The starting design was a helical minibinder of 73 residues, and it had no well-defined seat on its target, a nuclease-like protein from Neisseriaceae. All structures and binding outcomes described here came from prediction rather than measurement.

Target sequence: MTLSAALLSGFILLSSACAKSVEVENPEQADNARIYHATVKNVHDGDTIRVTDGHGREIRIRMAYIDAPELNQAHGQSSRDALRTVLQRQNVQIEVFDTDQYGRQVARVLLDGRDVNLQQIRQGNAWHYRSIARRNQNPADYAQYERSEAAAKQERAGLWRDRNPMAPWTYRQQQRRNEQ

Starting binder sequence: SIETKKEEISSLYSTLDELTSILLKLQSAKSKTSSSETKKEISFKEKNVVKEIRLLIKILQEVKKELKEEEAQ

A model of the two together, with the target as the first chain:
């Protein structure tokens, strides 16, 4: 369910706190490489992809510290399509920061050394997810993501063509109320 | 900036709303199971959700203070 998945993504902070004790005690987390090579199999939306690693494992990636419009939200399909153009079938490096309860890796996606999470922000395809980033994102990356969002807003890139675009966390909150 | 802090505050309220919804669902699931092992697992998740809510409220208060100070400039 989208609400459960969004709350688990919003629980990056909880997963980080719990995941530190649980993930460190969990052999899967202790044995995982921090950075690995993979091939992008599918781009689901503007911040979620599926990759295949060198052992043929399919791994779901939640791109860390960004929040893209939902697929049925304004700019959701254009955000996904932009990411698909960049990543579909490409070889990438995955830098893992966390693994959530449903097996998604919360990670930075690198294409030829370029931070694609940052590119999504810079091109107006996602927000910098500050409420999560404030706690967990290293300060240099935080500052870079913040500057890139400001630049995207000033240039009216992508979703910033709208004067007052709805944030995806607000959209998800409204969808939860409508489903109740 | 002012706008950036307003966005952060909005995201914090949305996350708190999501956590409250999760907490209610956990409480409902706990009342519907007869398994003591499942009840223990749910109670552990409840404690973690409550801890996260308290932390986010503290962060929310901090960001609201920062916004108020920035608006006064």

Each step mutated the best design so far, called the reference, and was judged against it. At the outset, the reference was the starting design.

With S11T in the binder's first helix, the target was predicted to be engaged worse than by the reference. Threonine kept the hydroxyl but added a methyl branch close to the backbone. Neither design could be placed reliably on the target, so no contact explained the decline. The mutation was dropped.

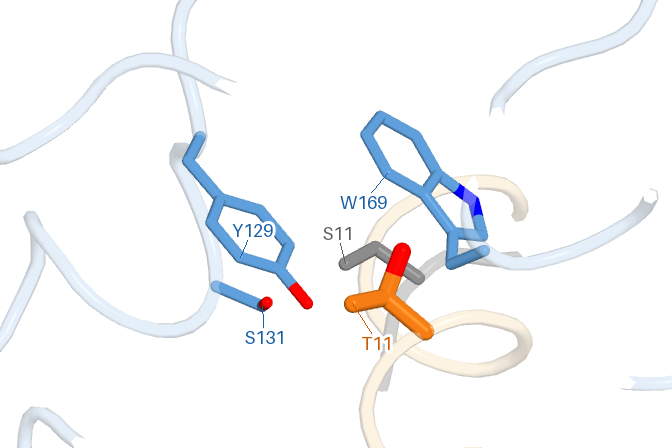
The S11T site, with the old side chain in gray, the new one in orange, and target residues Y129, S131 and W169 in blue. Each close-up shows one of several predicted models, with close polar atoms joined by dashes; only those that persist from model to model count as bonds in the text.

When S11K/S14W was built into the binder, the model made it a looser partner for the target. Two small serines, about a turn apart on the first helix, had become a long cation and a bulky aromatic. The placement remained uncertain, and the effects of the two mutations could not be separated. Both serines stayed.

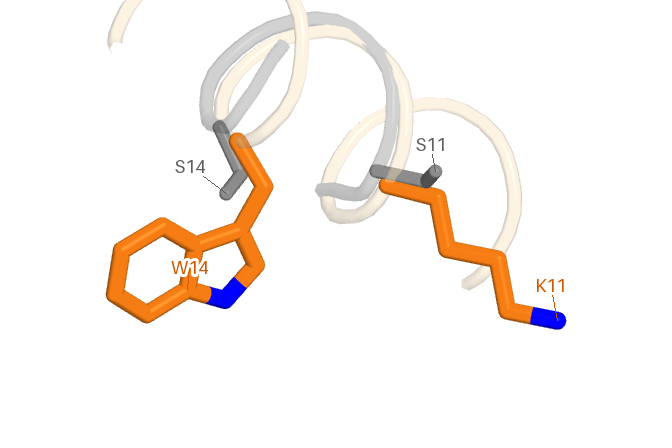
The S11K/S14W sites, with the old binder laid onto the new pose and no target residue near enough to draw.

L19D, also in the first helix, seemed not to matter for predicted binding. Trading a hydrophobic side chain for a short acid was a substantial chemical change, but with no settled complex before or after, it revealed little about the position. The reference was unchanged.

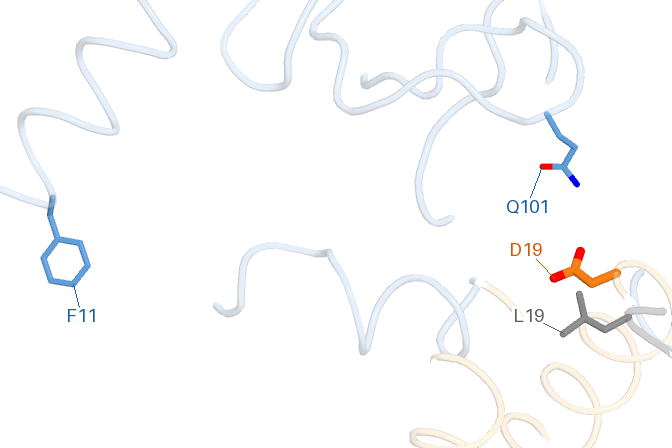
The L19D site with target residues F11 and Q101.

The binder bearing S11V underperformed the reference in the prediction. Again there were no dependable contacts to compare. Valine and threonine both branch at the beta carbon, and both had now fared worse than serine, which suggested that added bulk at binder position 11 was unwelcome with or without a hydroxyl. Serine was retained.

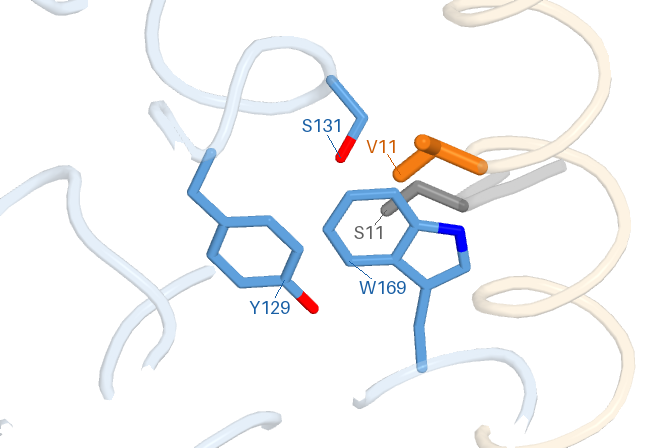
The S11V site with target residues Y129, S131 and W169.

The next step introduced T15K in the first helix, and the computed outcome for binding was an improvement. The binder now took up a defined position, although K15 itself only grazed target Y129. So light a contact hardly explained the gain. One possibility was that lysine, a better helix former than threonine, steadied the segment presented to the target. The T15K design became the reference.

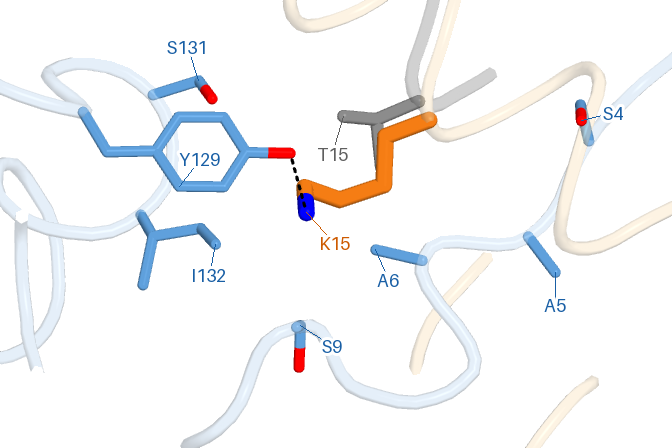
The T15K site with nearby target residues, including Y129, S131 and I132.

Predicted affinity following L12D/L16P turned out far lower. In the reference, binder L12 rested against target S131, while L16 made no lasting contact with the target. The variant had no reliable placement at all. Aspartate put a charge where a hydrophobic side chain had packed, and proline removed a backbone hydrogen bond donor within the first helix. Either could have done the damage, and neither was kept.

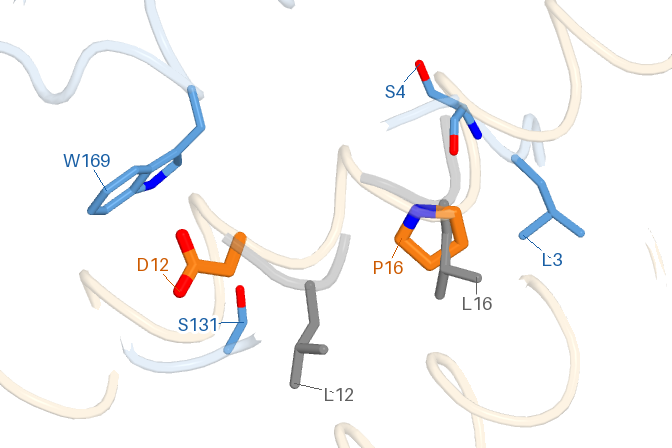
The L12D/L16P variant laid onto the earlier pose, with target residues L3, S4, S131 and W169.

With E66F in the second helix, the modelled binder engaged the target less well than the reference did. Binder E66 had formed a salt bridge with target R134. Phenylalanine could not supply that negative charge, and the complex became uncertain, so the ion pair probably helped to locate the second helix. E66 stayed.

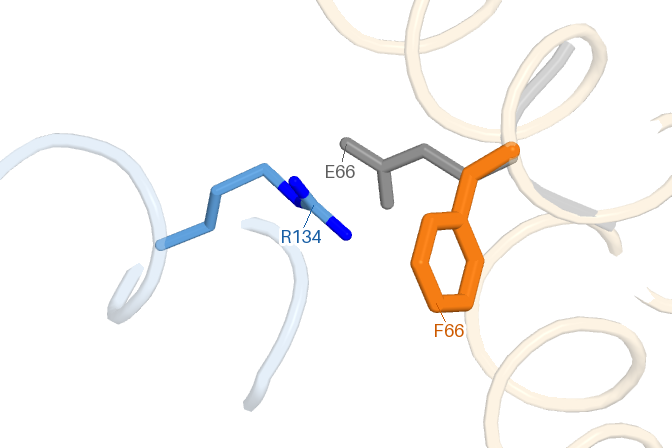
The E66F variant laid onto the earlier pose, with target residue R134.

Putting I59L into the second helix gave the target what was predicted to be a looser partner. Binder I59 had lain against target R135, whose long side chain offers a packing surface as well as a charge. L59 found no consistent contact, and the binder sat differently. Since leucine and isoleucine are isomers, the result pointed to side-chain shape as the important property here. The mutation was discarded.

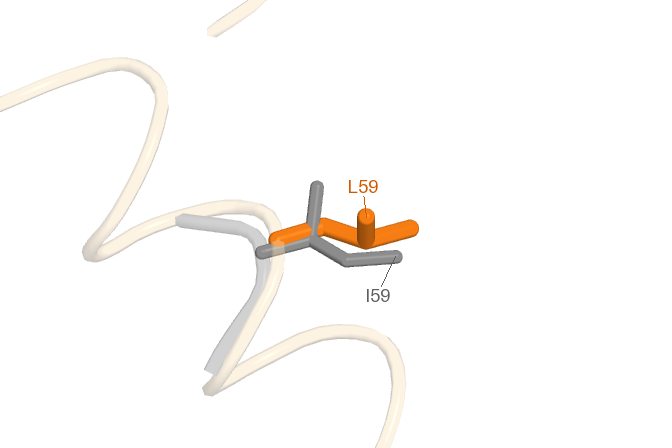
The I59L site, with the old binder laid onto the new pose and no target residue within drawing range.

S11R/D17S, both in the first helix, seemed to hurt predicted binding badly. Binder S11 had hydrogen-bonded to target S131 and packed against target W169, while binder D17 had formed a salt bridge with target R176. The variant lost its defined placement. It had gained a large cation and given up an acid beside an arginine-rich surface, so crowding, repulsion and the missing ion pair were all plausible causes. The pair was rejected.

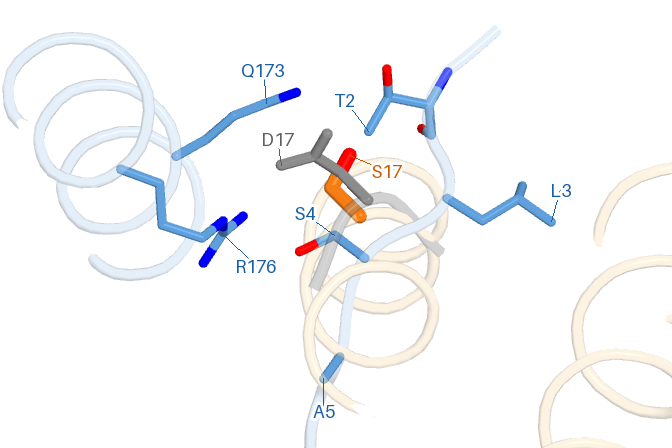
The D17S site of the double variant laid onto the earlier pose, with target residues including Q173 and R176.

The binder carrying S11Q/E18D was computed to fall short of the reference. Q11 kept serine's partners, target S131 and W169, and also reached target Y129 and the backbone of target R130 and S131. Binder E18 had leaned on target R176, and D18 formed a salt bridge with it. However, the binder shifted, losing the hydrogen bond from its S14 backbone to target R176 and the packing of its L55 against target R135. Local gains had apparently cost the wider fit, and the reference stood.

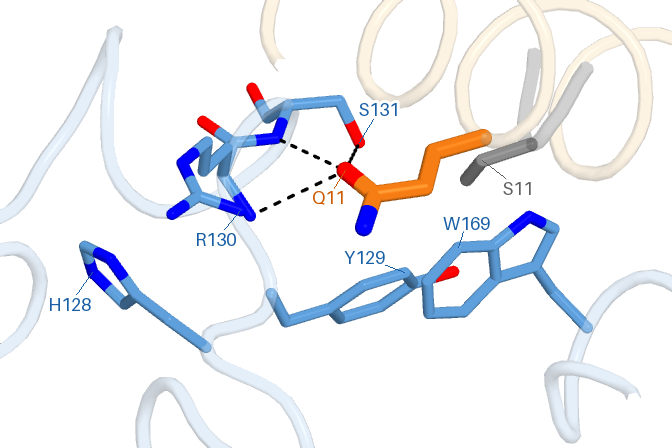
The S11Q site of the double variant, with target residues H128, Y129, R130, S131 and W169.

K15P was then made in the first helix, and the outcome was a steep decline in predicted binding. The lysine's faint touch on target Y129 seemed too little to account for this, yet the proline variant could no longer be positioned with confidence. Disruption of the helix was the likelier cause, consistent with the order of lysine, threonine and proline at this position. K15 was retained.

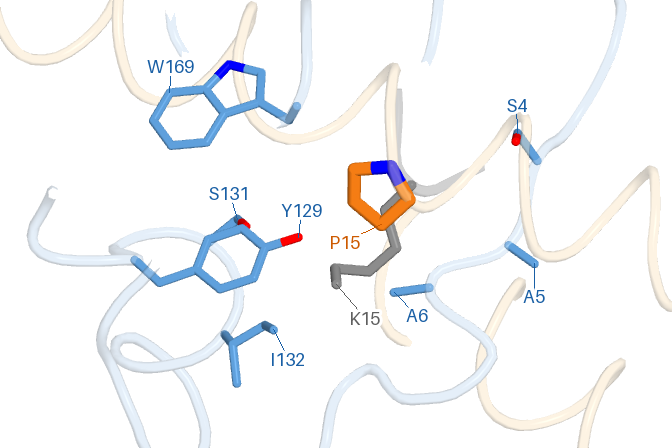
The K15P variant laid onto the earlier pose, with target residues including Y129, S131, I132 and W169.

After L16E, the computed affinity came out much lower. Binder L16 had no persistent partner on the target, so lost contacts did not explain why the complex became uncertain. The leucine may have supported the binder's own fold, perhaps through packing between its helices. That reading also fitted the earlier variant containing L16P. Leucine stayed.

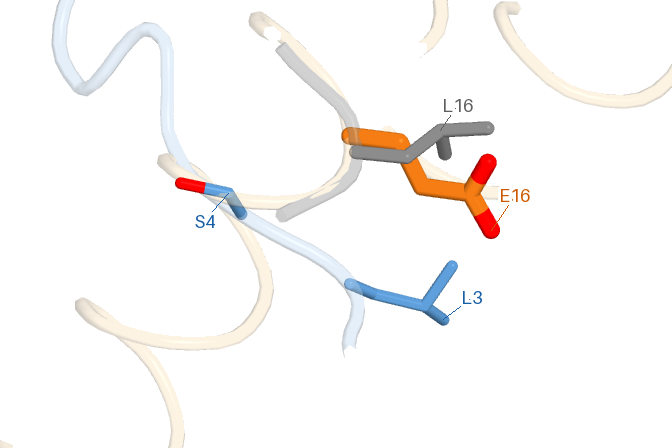
The L16E variant laid onto the earlier pose, with target residues L3 and S4.

With S14E in the first helix, the target was predicted to be engaged better than by the reference. Binder S14 had packed against target W169 and Q173, with hydrogen bonds to the target's W169 backbone and R176. E14 kept that packing, extended it to target R172, and formed salt bridges with both R172 and R176. A longer, acidic side chain appeared well suited to these two arginines, a turn apart on a target helix. The binder shifted, and its D17 exchanged a salt bridge with target R176 for a hydrogen bond to target Q173. T15K/S14E became the reference.

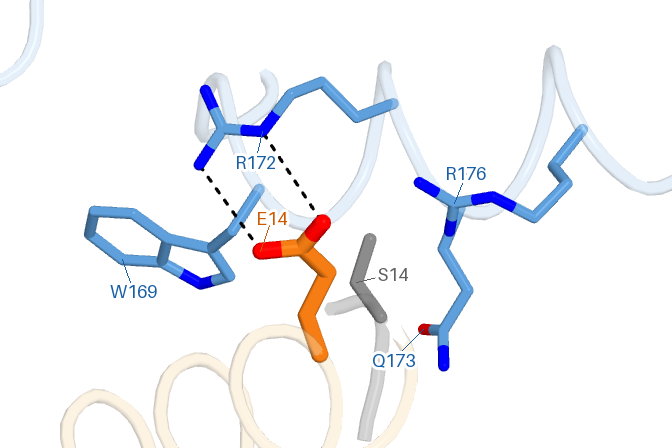
The S14E site with target residues W169, R172, Q173 and R176.

Once E18T/E41H was engineered in, the binder was expected to be a far looser partner. In the current reference, binder E18 lay against target Y102 and hydrogen-bonded to it, whereas E41, in the second helix, had no regular target contact. The variant had no dependable placement. A threonine too short to reach the tyrosine was a reasonable suspect, but an indirect effect of E41H could not be excluded. Both were dropped.

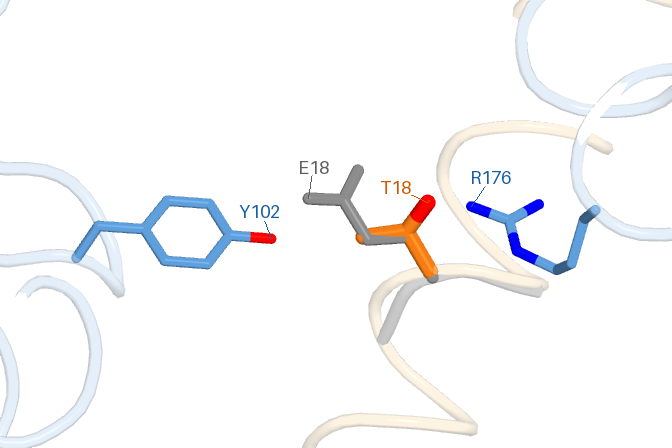
The E18T site of the double variant laid onto the earlier pose, with target residues Y102 and R176.

S10A/I22L, both in the first helix, seemed to help predicted binding greatly. The local contacts changed little. Binder S10 had brushed target W169 and T170, A10 brushed only W169, and L22 packed against target Y102 as I22 had. Elsewhere, the backbone of binder E14 gained a hydrogen bond to target R176, and binder V49 came to rest on target Q101. Both new residues favor helices more than those they replaced, so a steadier, better-seated helix was a possible explanation, though neither mutation could be credited alone. Both were carried into the new reference.

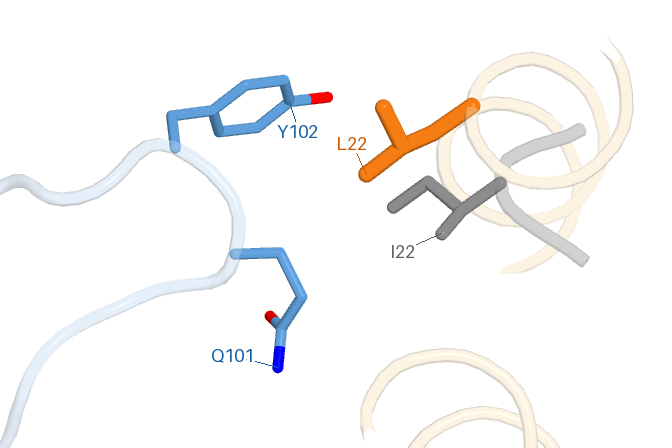
The I22L site of the double variant, with target residues Q101 and Y102.

The binder bearing E7I performed far below the reference in the model. Near the start of the first helix, E7 had packed against target W127 and W169 while forming a salt bridge with target R130. Isoleucine offered hydrophobic surface but lacked glutamate's reach and charge, and the binder lost its clear placement. Even beside two tryptophans, hydrophobicity alone was apparently insufficient. E7 was kept.

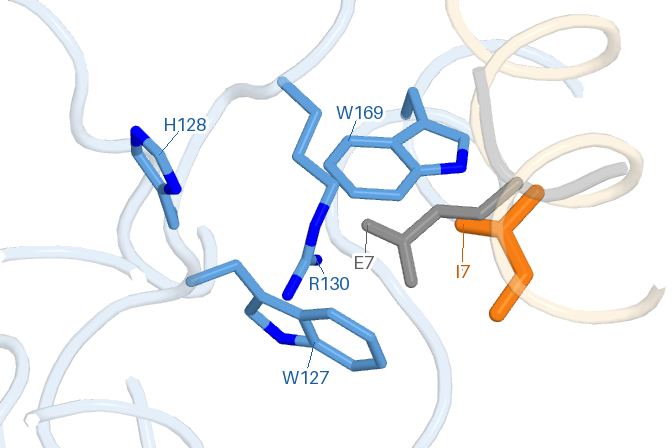
The E7I variant laid onto the earlier pose, with target residues W127, H128, R130 and W169.

Another step put I59Y into the second helix, and the outcome for modelled binding was a large decline. Where binder I59 had packed against target R135, the tyrosine variant gave no trustworthy complex. Taken with I59L, this suggested a fit specific to isoleucine's compact, branched shape, which neither an isomer nor a large ring reproduced. The mutation was discarded.

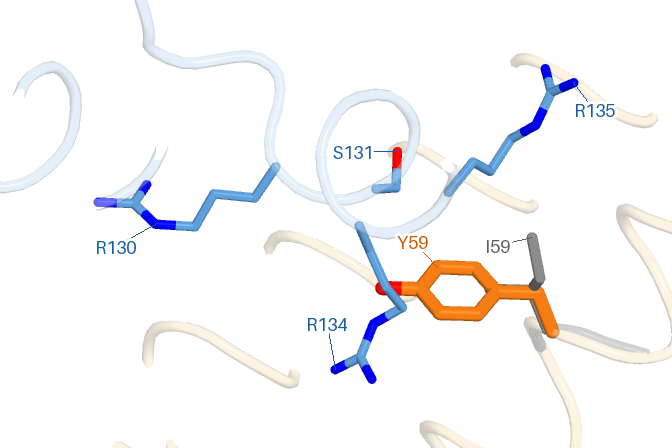
The I59Y variant laid onto the earlier pose, with target residues R130, S131, R134 and R135.

The best design overall was therefore S10A/S14E/T15K/I22L. It was predicted to bind far better than the starting design, and its interface was modelled with confidence.

Final binder sequence: SIETKKEEIASLYEKLDELTSLLLKLQSAKSKTSSSETKKEISFKEKNVVKEIRLLIKILQEVKKELKEEEAQ

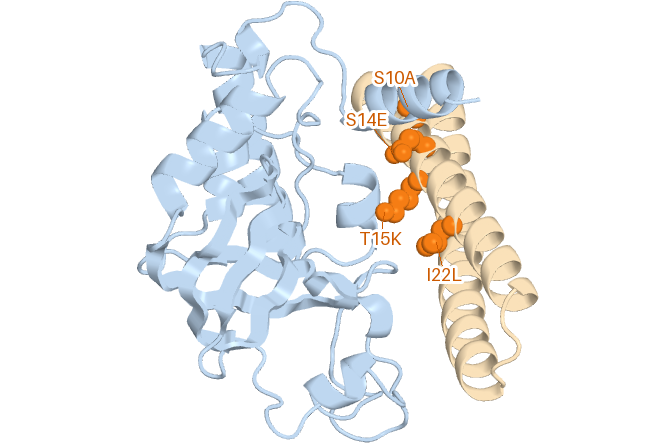
The whole final complex, with the target in pale blue, the binder in pale orange, and the S10A/S14E/T15K/I22L side chains as orange spheres.

Against this target, the predictions favored a helical binder that met a series of arginines with well-placed acids. On the first helix, E7 paired with target R130, E8 with target R134, E14 with target R172 and R176, and D17 with target R176. On the second, E52 paired with target R135 and E66 with target R134. Single mutations supported glutamate at binder positions 7, 14 and 66, while the case for the other acids rested mainly on the modelled contacts.

Between the charges, the predictions favored a close fit. Binder position 11 did best as a small serine, hydrogen-bonded to target S131 beside target W169, and position 59 did best as isoleucine against target R135. Binder E18 and L22 met target Y102 with a hydrogen bond and packing. Binder T4, L12, V49, L55 and V63 completed the surface against target R130, S131, Q101, R135 and R134, respectively. Residues with little or no target contact also counted: the favored design had the helix-friendly A10 and K15 and kept the hydrophobic L16.

The changes to avoid, according to the predictions, were enlarging binder position 11, reshaping position 59, replacing the glutamates at 7 or 66 with hydrophobic residues, putting an acid at position 16, and introducing proline into the first helix.